Student: What surface does this 94-residue minibinder cover on its target, a molybdenum-pterin binding domain-containing protein from Aquificota?

The target sequence is MNKIRGIIVNIESSENVSLVEVDTPVGKICSVVIETPETADYLKKGNEVYVLFKETEVSVGKNFSGEISLRNRVECIVKEIQKGKILSRIVLQSDGEDIVSVITTRSAERMNIQKGDNVTAFIKTNEVSLMEIVNGQ

The starting binder is MIEEYARRAQDELRRRGIPFRVEREEDGDDTTVYIHAFNTKKNEPVRLEIEELVDDDGEIIIIIRYRSETLDSSRAYLSLEAFDRALKNFLALL

The predicted pose of the binder on its target:
Amino acid sequence: MNKIRGIIVNIESSENVSLVEVDTPVGKICSVVIETPETADYLKKGNEVYVLFKETEVSVGKNFSGEISLRNRVECIVKEIQKGKILSRIVLQSDGEDIVSVITTRSAERMNIQKGDNVTAFIKTNEVSLMEIVNGQ
Amino acid sequence: MIEEYARRAQDELRRRGIPFRVEREEDGDDTTVYIHAFNTKKNEPVRLEIEELVDDDGEIIIIIRYRSETLDSSRAYLSLEAFDRALKNFLALL
Repeated sequence: MNKIRGIIVNIESSENVSLVEVDTPVGKICSVVIETPETADYLKKGNEVYVLFKETEVSVGKNFSGEISLRNRVECIVKEIQKGKILSRIVLQSDGEDIVSVITTRSAERMNIQKGDNVTAFIKTNEVSLMEIVNGQ
Repeated sequence: MIEEYARRAQDELRRRGIPFRVEREEDGDDTTVYIHAFNTKKNEPVRLEIEELVDDDGEIIIIIRYRSETLDSSRAYLSLEAFDRALKNFLALL
């Protein structure tokens, strides 16, 4: 599980749903929540939250150009590769933060992902969870 | 811990008279609880997914995912109290 601390910088709401932008050490990360500032006290600009997303929900692009609908994009350097028979675990780093991706070994080999590569991590907005930070924690 | 969160969600659905079905998936010691309901406003099925994960610091985190054809969203909770406050927001869609 990837877990990164950040600060809420923007909230766009419609009915019961909000698009939340969180400023983190790895850049802005967006999440969709079924809450609004009127229904959830933690949804305020300036509040701290954790941003969470599964390792299997992190896609990796190498030499990517063009346009893609995935809104969360993090520029990374490959720190470590742990190849399995079917799945490979890739540790990425952005501004001192680790981001872990799990992709198929076939994909990792086809892309020739190597330690030290510059890559882009992609995470869908709906795969990002927000977690309140309790007072003093 | 997951069962307490699942129980709370089911109790609230019952209190509101909202029909639901529960399904459990076991993978070793890991349990995922699925609660199947219906969004009457959008006329579509909905699945709440409740899952327990442990972070790198050993903290137990509960992930709740709302899945439908038109909306897919997730939240994370460290305590039942935080979940209970937020549960009303999930159920307002049903």

Tutor: It covers a patch of strands and loops, where the target's hydrophobic Ile34, Leu52 and Met131 lie among charged residues such as Glu35, Lys54, Glu127 and Glu132. The binder meets it mainly with strands 3 to 5 and helix 2. Every structure and binding effect we discuss is computed, not measured.

Student: The binder's Ala76, in strand 5, touches target Leu52 and Met131 and makes a backbone hydrogen bond with Leu130. Its Ala92, in helix 2, has no lasting contact. Is Ala76→Arg + Ala92→Phe a poorer binder than the start?

Tutor: Yes, it is predicted to be far poorer, and the start remains the working design. No reliable bound arrangement emerges. Arginine may be too bulky for the space alanine occupies, though neither mutation is tested alone.

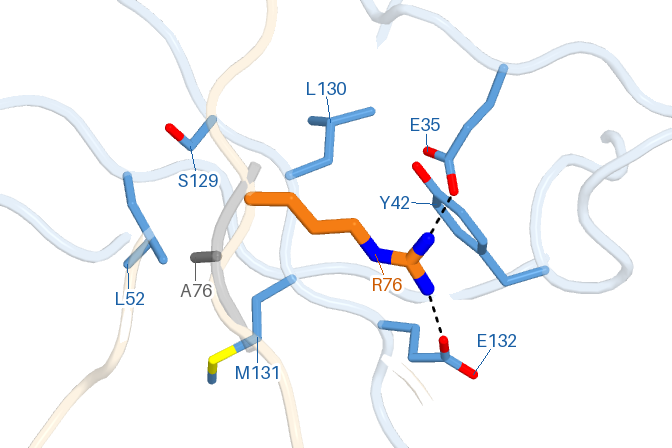
Ala76→Arg, with the old side chain gray, the new one orange, and target residues including Leu52, Leu130 and Met131 blue. Each close-up shows one of several predicted models, with close polar atoms joined by dashes; the text follows the consensus of the predictions, so the two can differ.

Student: Arg75, in binder strand 5, forms salt bridges with target Glu35 and Glu132, hydrogen-bonds to Tyr42 and the Leu130 backbone, and touches Val33. What verdict would you give Arg75→Val?

Tutor: Neutral; predicted binding is about flat, and arginine stays. Valine only grazes target Glu35 and Leu130. However, binder Arg85 now pairs with target Glu35 and touches Ala40, while binder Ser73 hydrogen-bonds to the target's Ile34 backbone. These gains may offset the losses.

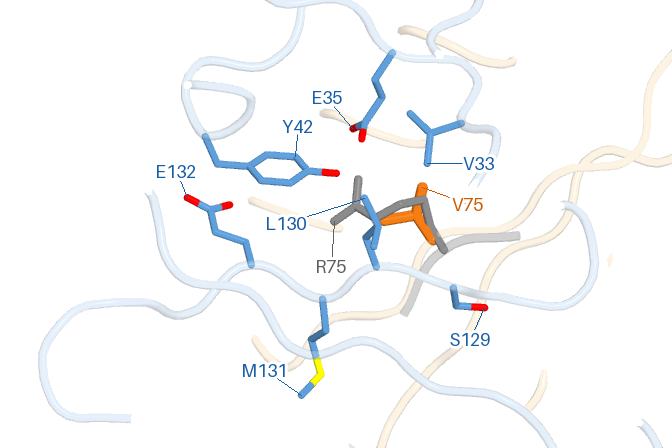
Arg75→Val beside target Glu35, Tyr42, Leu130 and Glu132.

Student: Binder Leu53, in strand 3, rests against target Met1, and binder Tyr66, in strand 4, against target Ile34. Is Leu53→Phe + Tyr66→Leu likely to make the binder stickier?

Tutor: No, it is expected to be less sticky, and is dropped. Both positions keep their partners, and phenylalanine also reaches target Lys54. But binder Leu71, Ser73 and Arg75 lose contacts with target Ile34, Val32 and Val33, respectively. That loosening may outweigh a new hydrogen bond from binder Asn89 to the Ile34 backbone.

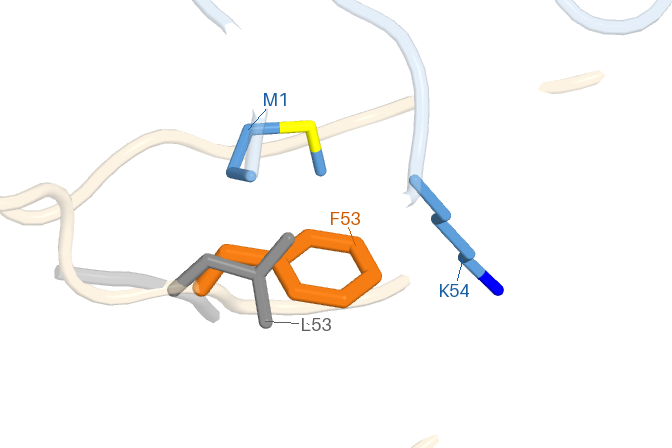
Leu53→Phe beside target Met1 and Lys54.

Student: Phe90, in binder helix 2, also lies against target Ile34. What is the expected outcome of Phe90→Tyr?

Tutor: Binding is likely improved, and this mutant becomes the working design. Tyrosine keeps an aromatic ring against Ile34. Its hydroxyl shows no new target partner, so the contacts don't explain the gain.

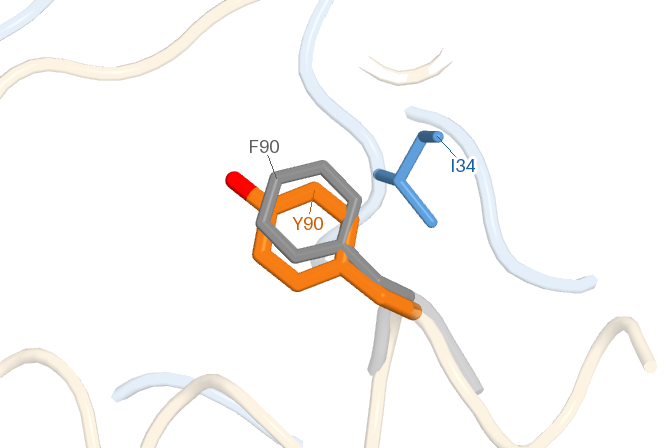
Phe90→Tyr beside target Ile34.

Student: In binder strand 5, Ser73 hydrogen-bonds to the target's Val32 backbone and touches Ile34, while Tyr77 brushes target Glu35 and Met131. Is Ser73→Leu + Tyr77→Trp a poorer binder than the working design?

Tutor: Yes, far poorer in the prediction, so it is set aside. The binder finds no convincing placement. Leucine cannot make serine's side-chain hydrogen bond, and both replacements add bulk, so either could disturb the strand's fit.

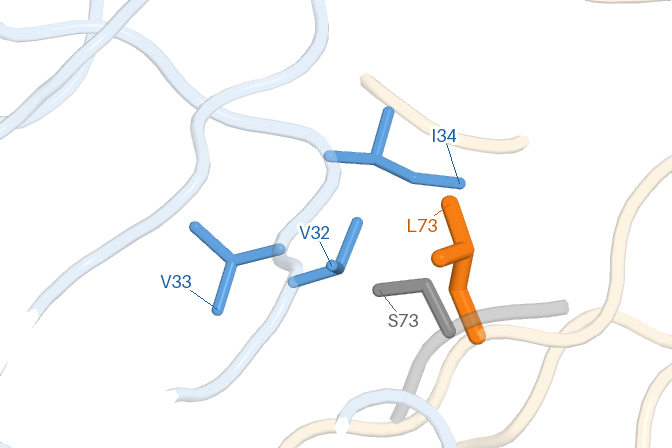
Ser73→Leu beside target Val32, Val33 and Ile34.

Student: Binder Arg65, in strand 4, forms a salt bridge with target Glu127, and Leu78, in a binder loop, touches target Met131. What is your verdict on Arg65→Lys + Leu78→Asn?

Tutor: Very favourable; predicted binding rises greatly, and both join Tyr90 in the working design. Lysine keeps the salt bridge despite sitting near the target's positive Lys54. Asparagine still touches Met131 and adds a hydrogen bond to target Gln137. Target Glu127 also gains a salt bridge with binder Arg67 and is no longer close to the binder's negative Asp72. Better polar pairing plausibly outweighs the contacts that binder Arg75 and Ala76 lose with target Val33 and Leu52, but neither mutation can take the credit alone.

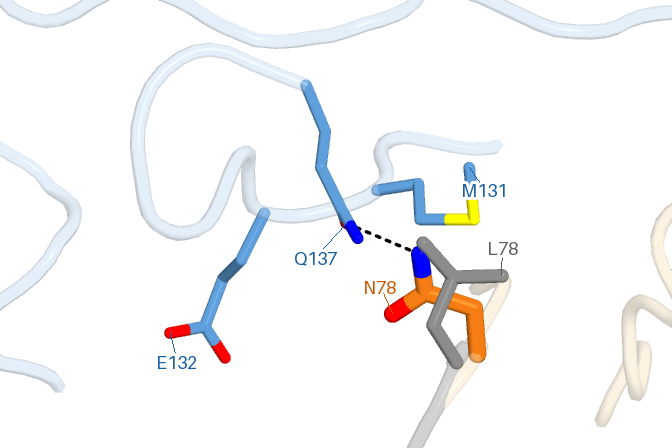
Leu78→Asn beside target Met131, Glu132 and Gln137.

Student: Binder Asn39, in strand 2, has no stable contact, while binder Asp72, in strand 5, touches target Asn126. Is Asn39→Ser + Asp72→Ser likely to be stickier?

Tutor: No, predicted binding is about unchanged, and neither is kept. Binder Ser39 has no steady partner either. Ser72 keeps the contact with target Asn126 and adds a hydrogen bond to it, with no evident benefit.

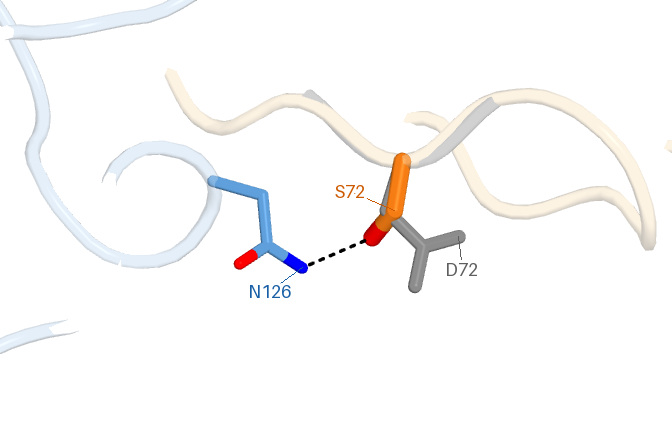
Asp72→Ser beside target Asn126.

Student: Binder Glu51, in strand 3, pairs with target Lys54, and binder Ser74, in strand 5, hydrogen-bonds to target Ser129. What outcome do you expect for Glu51→Asp + Ser74→Ile?

Tutor: Binding is likely much impaired, so the working design stands. The shorter aspartate loses the salt bridge. Isoleucine presses against target Glu127 and Ser129 without the hydrogen bond. Either polar loss could be responsible, and binder Arg75 regaining target Val33 apparently does not compensate.

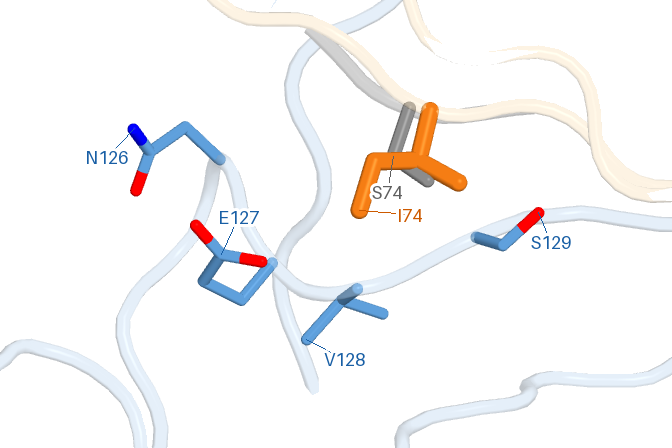
Ser74→Ile beside target Asn126, Glu127, Val128 and Ser129.

Student: Take binder Asp72 again, resting against target Asn126. Is the Asp72→Ser mutant, on its own, a poorer binder?

Tutor: No, it is modelled as about equivalent, and aspartate stays. Serine again touches and hydrogen-bonds to Asn126. A new hydrogen bond often just replaces one with water, which may be why it adds so little.

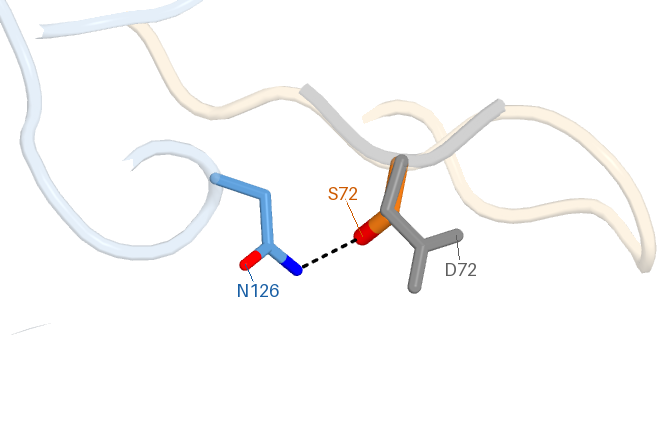
Asp72→Ser with target Asn126 nearby.

Student: Binder Arg67, in strand 4, now pairs with target Glu127, and binder Ala76 keeps its backbone bond to target Leu130 and its contact with Met131. What verdict would you give Arg67→Ile + Ala76→Pro?

Tutor: Very unfavourable; computed binding falls steeply, and the pair is discarded. There is no dependable complex to inspect. Proline lacks a backbone amide hydrogen and tends to distort strands, so it may break the pairing with Leu130. Isoleucine also cannot form a salt bridge.

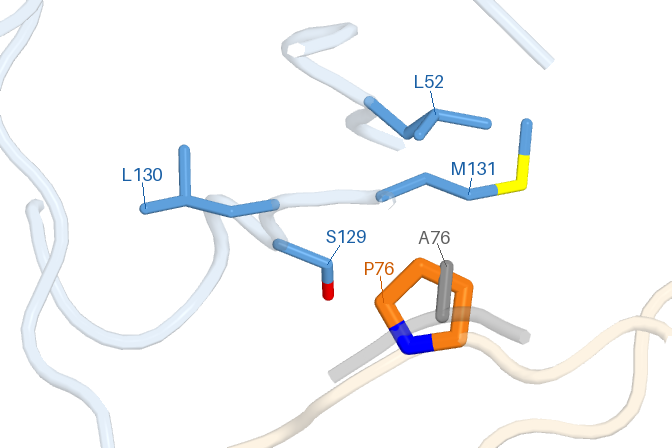
Ala76→Pro beside target Leu52, Ser129, Leu130 and Met131.

Student: Starting from those same contacts, is Arg67→Val + Ala76→Pro likely to make the binder stickier?

Tutor: No, it is predicted to be far less sticky, and is not kept. Again no trustworthy complex appears. Proline is a natural suspect, but both mutants also remove the charge of binder Arg67, so the causes remain entangled.

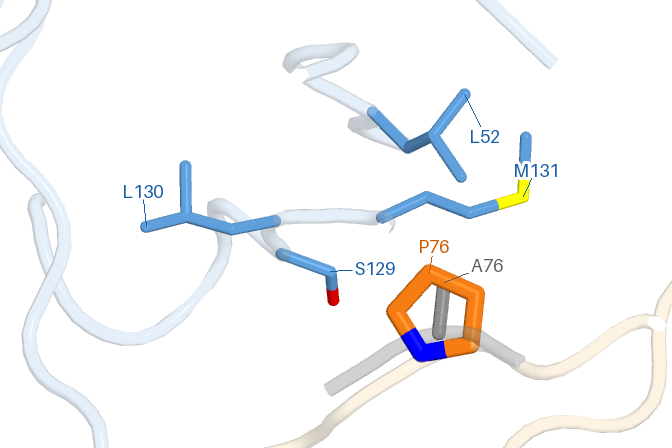
Ala76→Pro with target Leu130 and Met131 among its neighbours.

Student: Asn89, in binder helix 2, touches target Ile34 and Glu35 and hydrogen-bonds to Thr39. What is the expected outcome of Asn89→Val?

Tutor: Binding is likely severely impaired, so asparagine stays. Valine touches Glu35 and Thr39 but loses the hydrogen bond and the Ile34 contact, although binder Arg75 regains target Val33. This suggests the site needs a polar partner, and valine's low preference for helices may add to the cost.

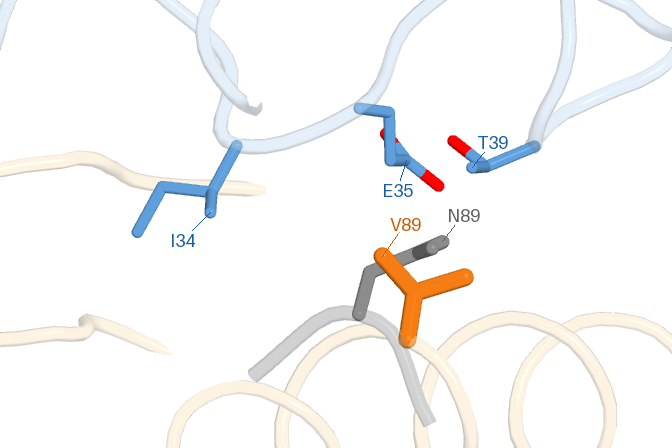
Asn89→Val beside target Ile34, Glu35 and Thr39.

Student: Tyr5, in binder helix 1, makes no sustained contact with the target. Is Tyr5→Phe a poorer binder?

Tutor: No, it is predicted to be about equivalent, and tyrosine stays. Phenylalanine does not engage the target either, so the hydroxyl probably matters little to the interface.

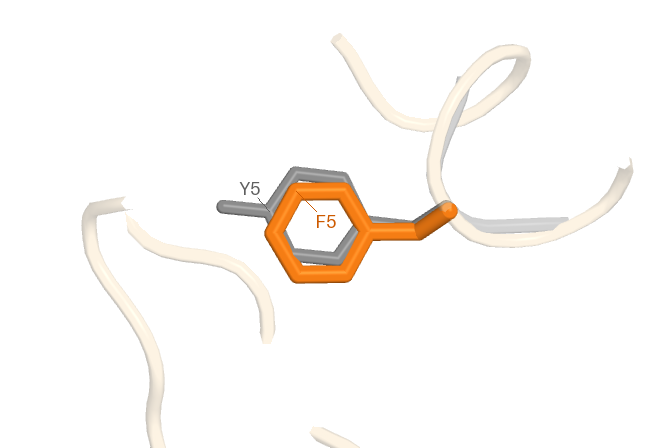
Tyr5→Phe, with no target residue close enough to draw.

Student: Binder Ser74 hydrogen-bonds to target Ser129, and Ala82, in binder helix 2, just skims target Glu132. What is your verdict on Ser74→Val + Ala82→Glu?

Tutor: Unfavourable; predicted binding goes down, and neither is adopted. Valine touches Ser129 without the hydrogen bond, and the new glutamate sits against the similarly negative Glu132. Elsewhere, binder Ile61 loses target Leu52, while binder Asp55 and Arg75 gain packing against target Lys3 and Val33. The missing bond and the charge repulsion are both plausible causes.

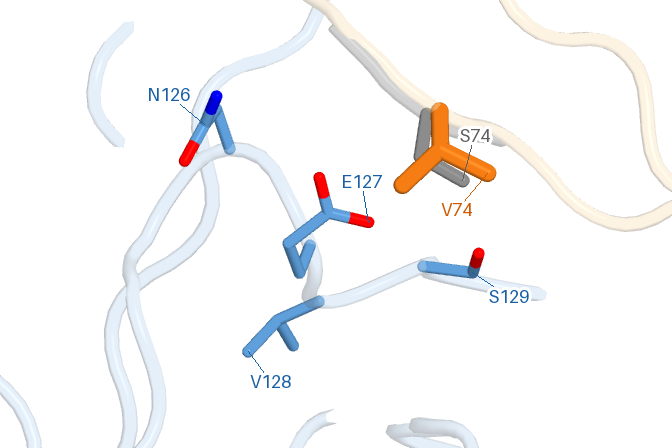
Ser74→Val beside target Asn126, Glu127, Val128 and Ser129.

Student: Asp27, in binder strand 1, has no regular partner on the target. Is Asp27→Glu likely to make the binder stickier?

Tutor: No, binding is expected to stay about the same, and aspartate remains. Glutamate keeps the charge and still finds no partner, which probably accounts for that.

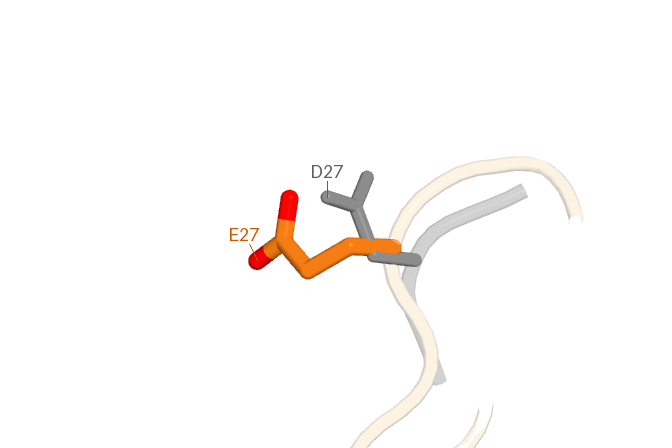
Asp27→Glu, with no target residue near enough to show.

Student: Ser79, in a binder loop, has no persistent target contact. What outcome do you expect for Ser79→Thr?

Tutor: Binding is likely comparable to the working design, which keeps serine. Threonine makes no lasting contact either, so its extra methyl group seems to add nothing.

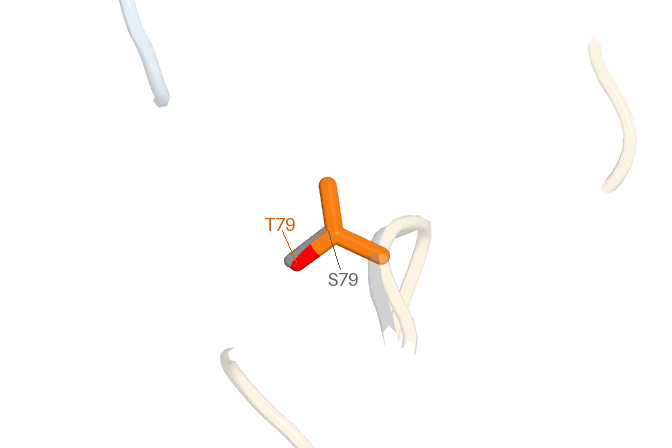
Ser79→Thr, with no target residue close enough to appear.

Student: Which design is best overall?

Tutor: The one carrying Arg65→Lys + Leu78→Asn + Phe90→Tyr. It is predicted to bind far better than the start, and its interface is modelled with confidence.

Its sequence is MIEEYARRAQDELRRRGIPFRVEREEDGDDTTVYIHAFNTKKNEPVRLEIEELVDDDGEIIIIIKYRSETLDSSRAYNSLEAFDRALKNYLALL

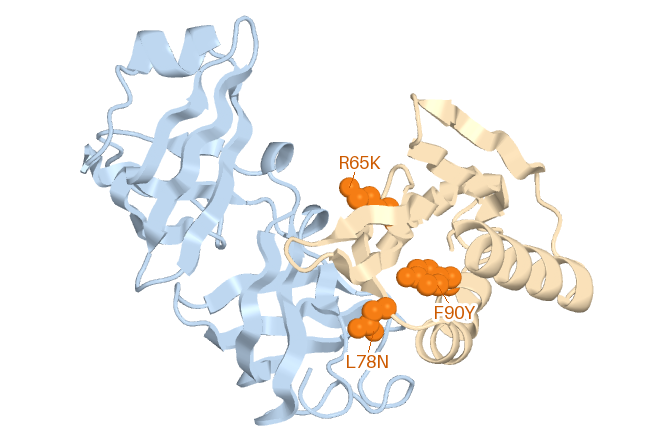
The whole final complex, with the target pale blue, the binder pale orange, and the side chains changed by Arg65→Lys + Leu78→Asn + Phe90→Tyr as orange spheres.

Student: So what does this target want from a binder?

Tutor: The predictions favor a closely fitted strand 5 with small side chains at three positions: Ser73 and Ser74 hydrogen-bonding to target Val32 and Ser129, and Ala76 pairing with the backbone of target Leu130. Around target Ile34, the best design gathers the aromatic and hydrophobic binder residues Tyr66, Leu71, Tyr90 and Leu93. Single mutations give the clearest support to tyrosine over phenylalanine at 90, and to polar Asn89 facing target Thr39.

The predictions also favor Lys65 together with Asn78, which reaches target Gln137. Opposite charges face each other, with binder Lys65 and Arg67 at target Glu127 and binder Glu51 at target Lys54. Many contacts need not make a residue essential, though, since binder Arg75 can become valine with little predicted change.

Avoid valine at binder position 89. With less certainty, because these mutations come in pairs, avoid bulk at 73 or 76, proline at 76, hydrophobic residues at 67 or 74, a shorter acid at 51, an acid at 82, and Phe53 combined with Leu66.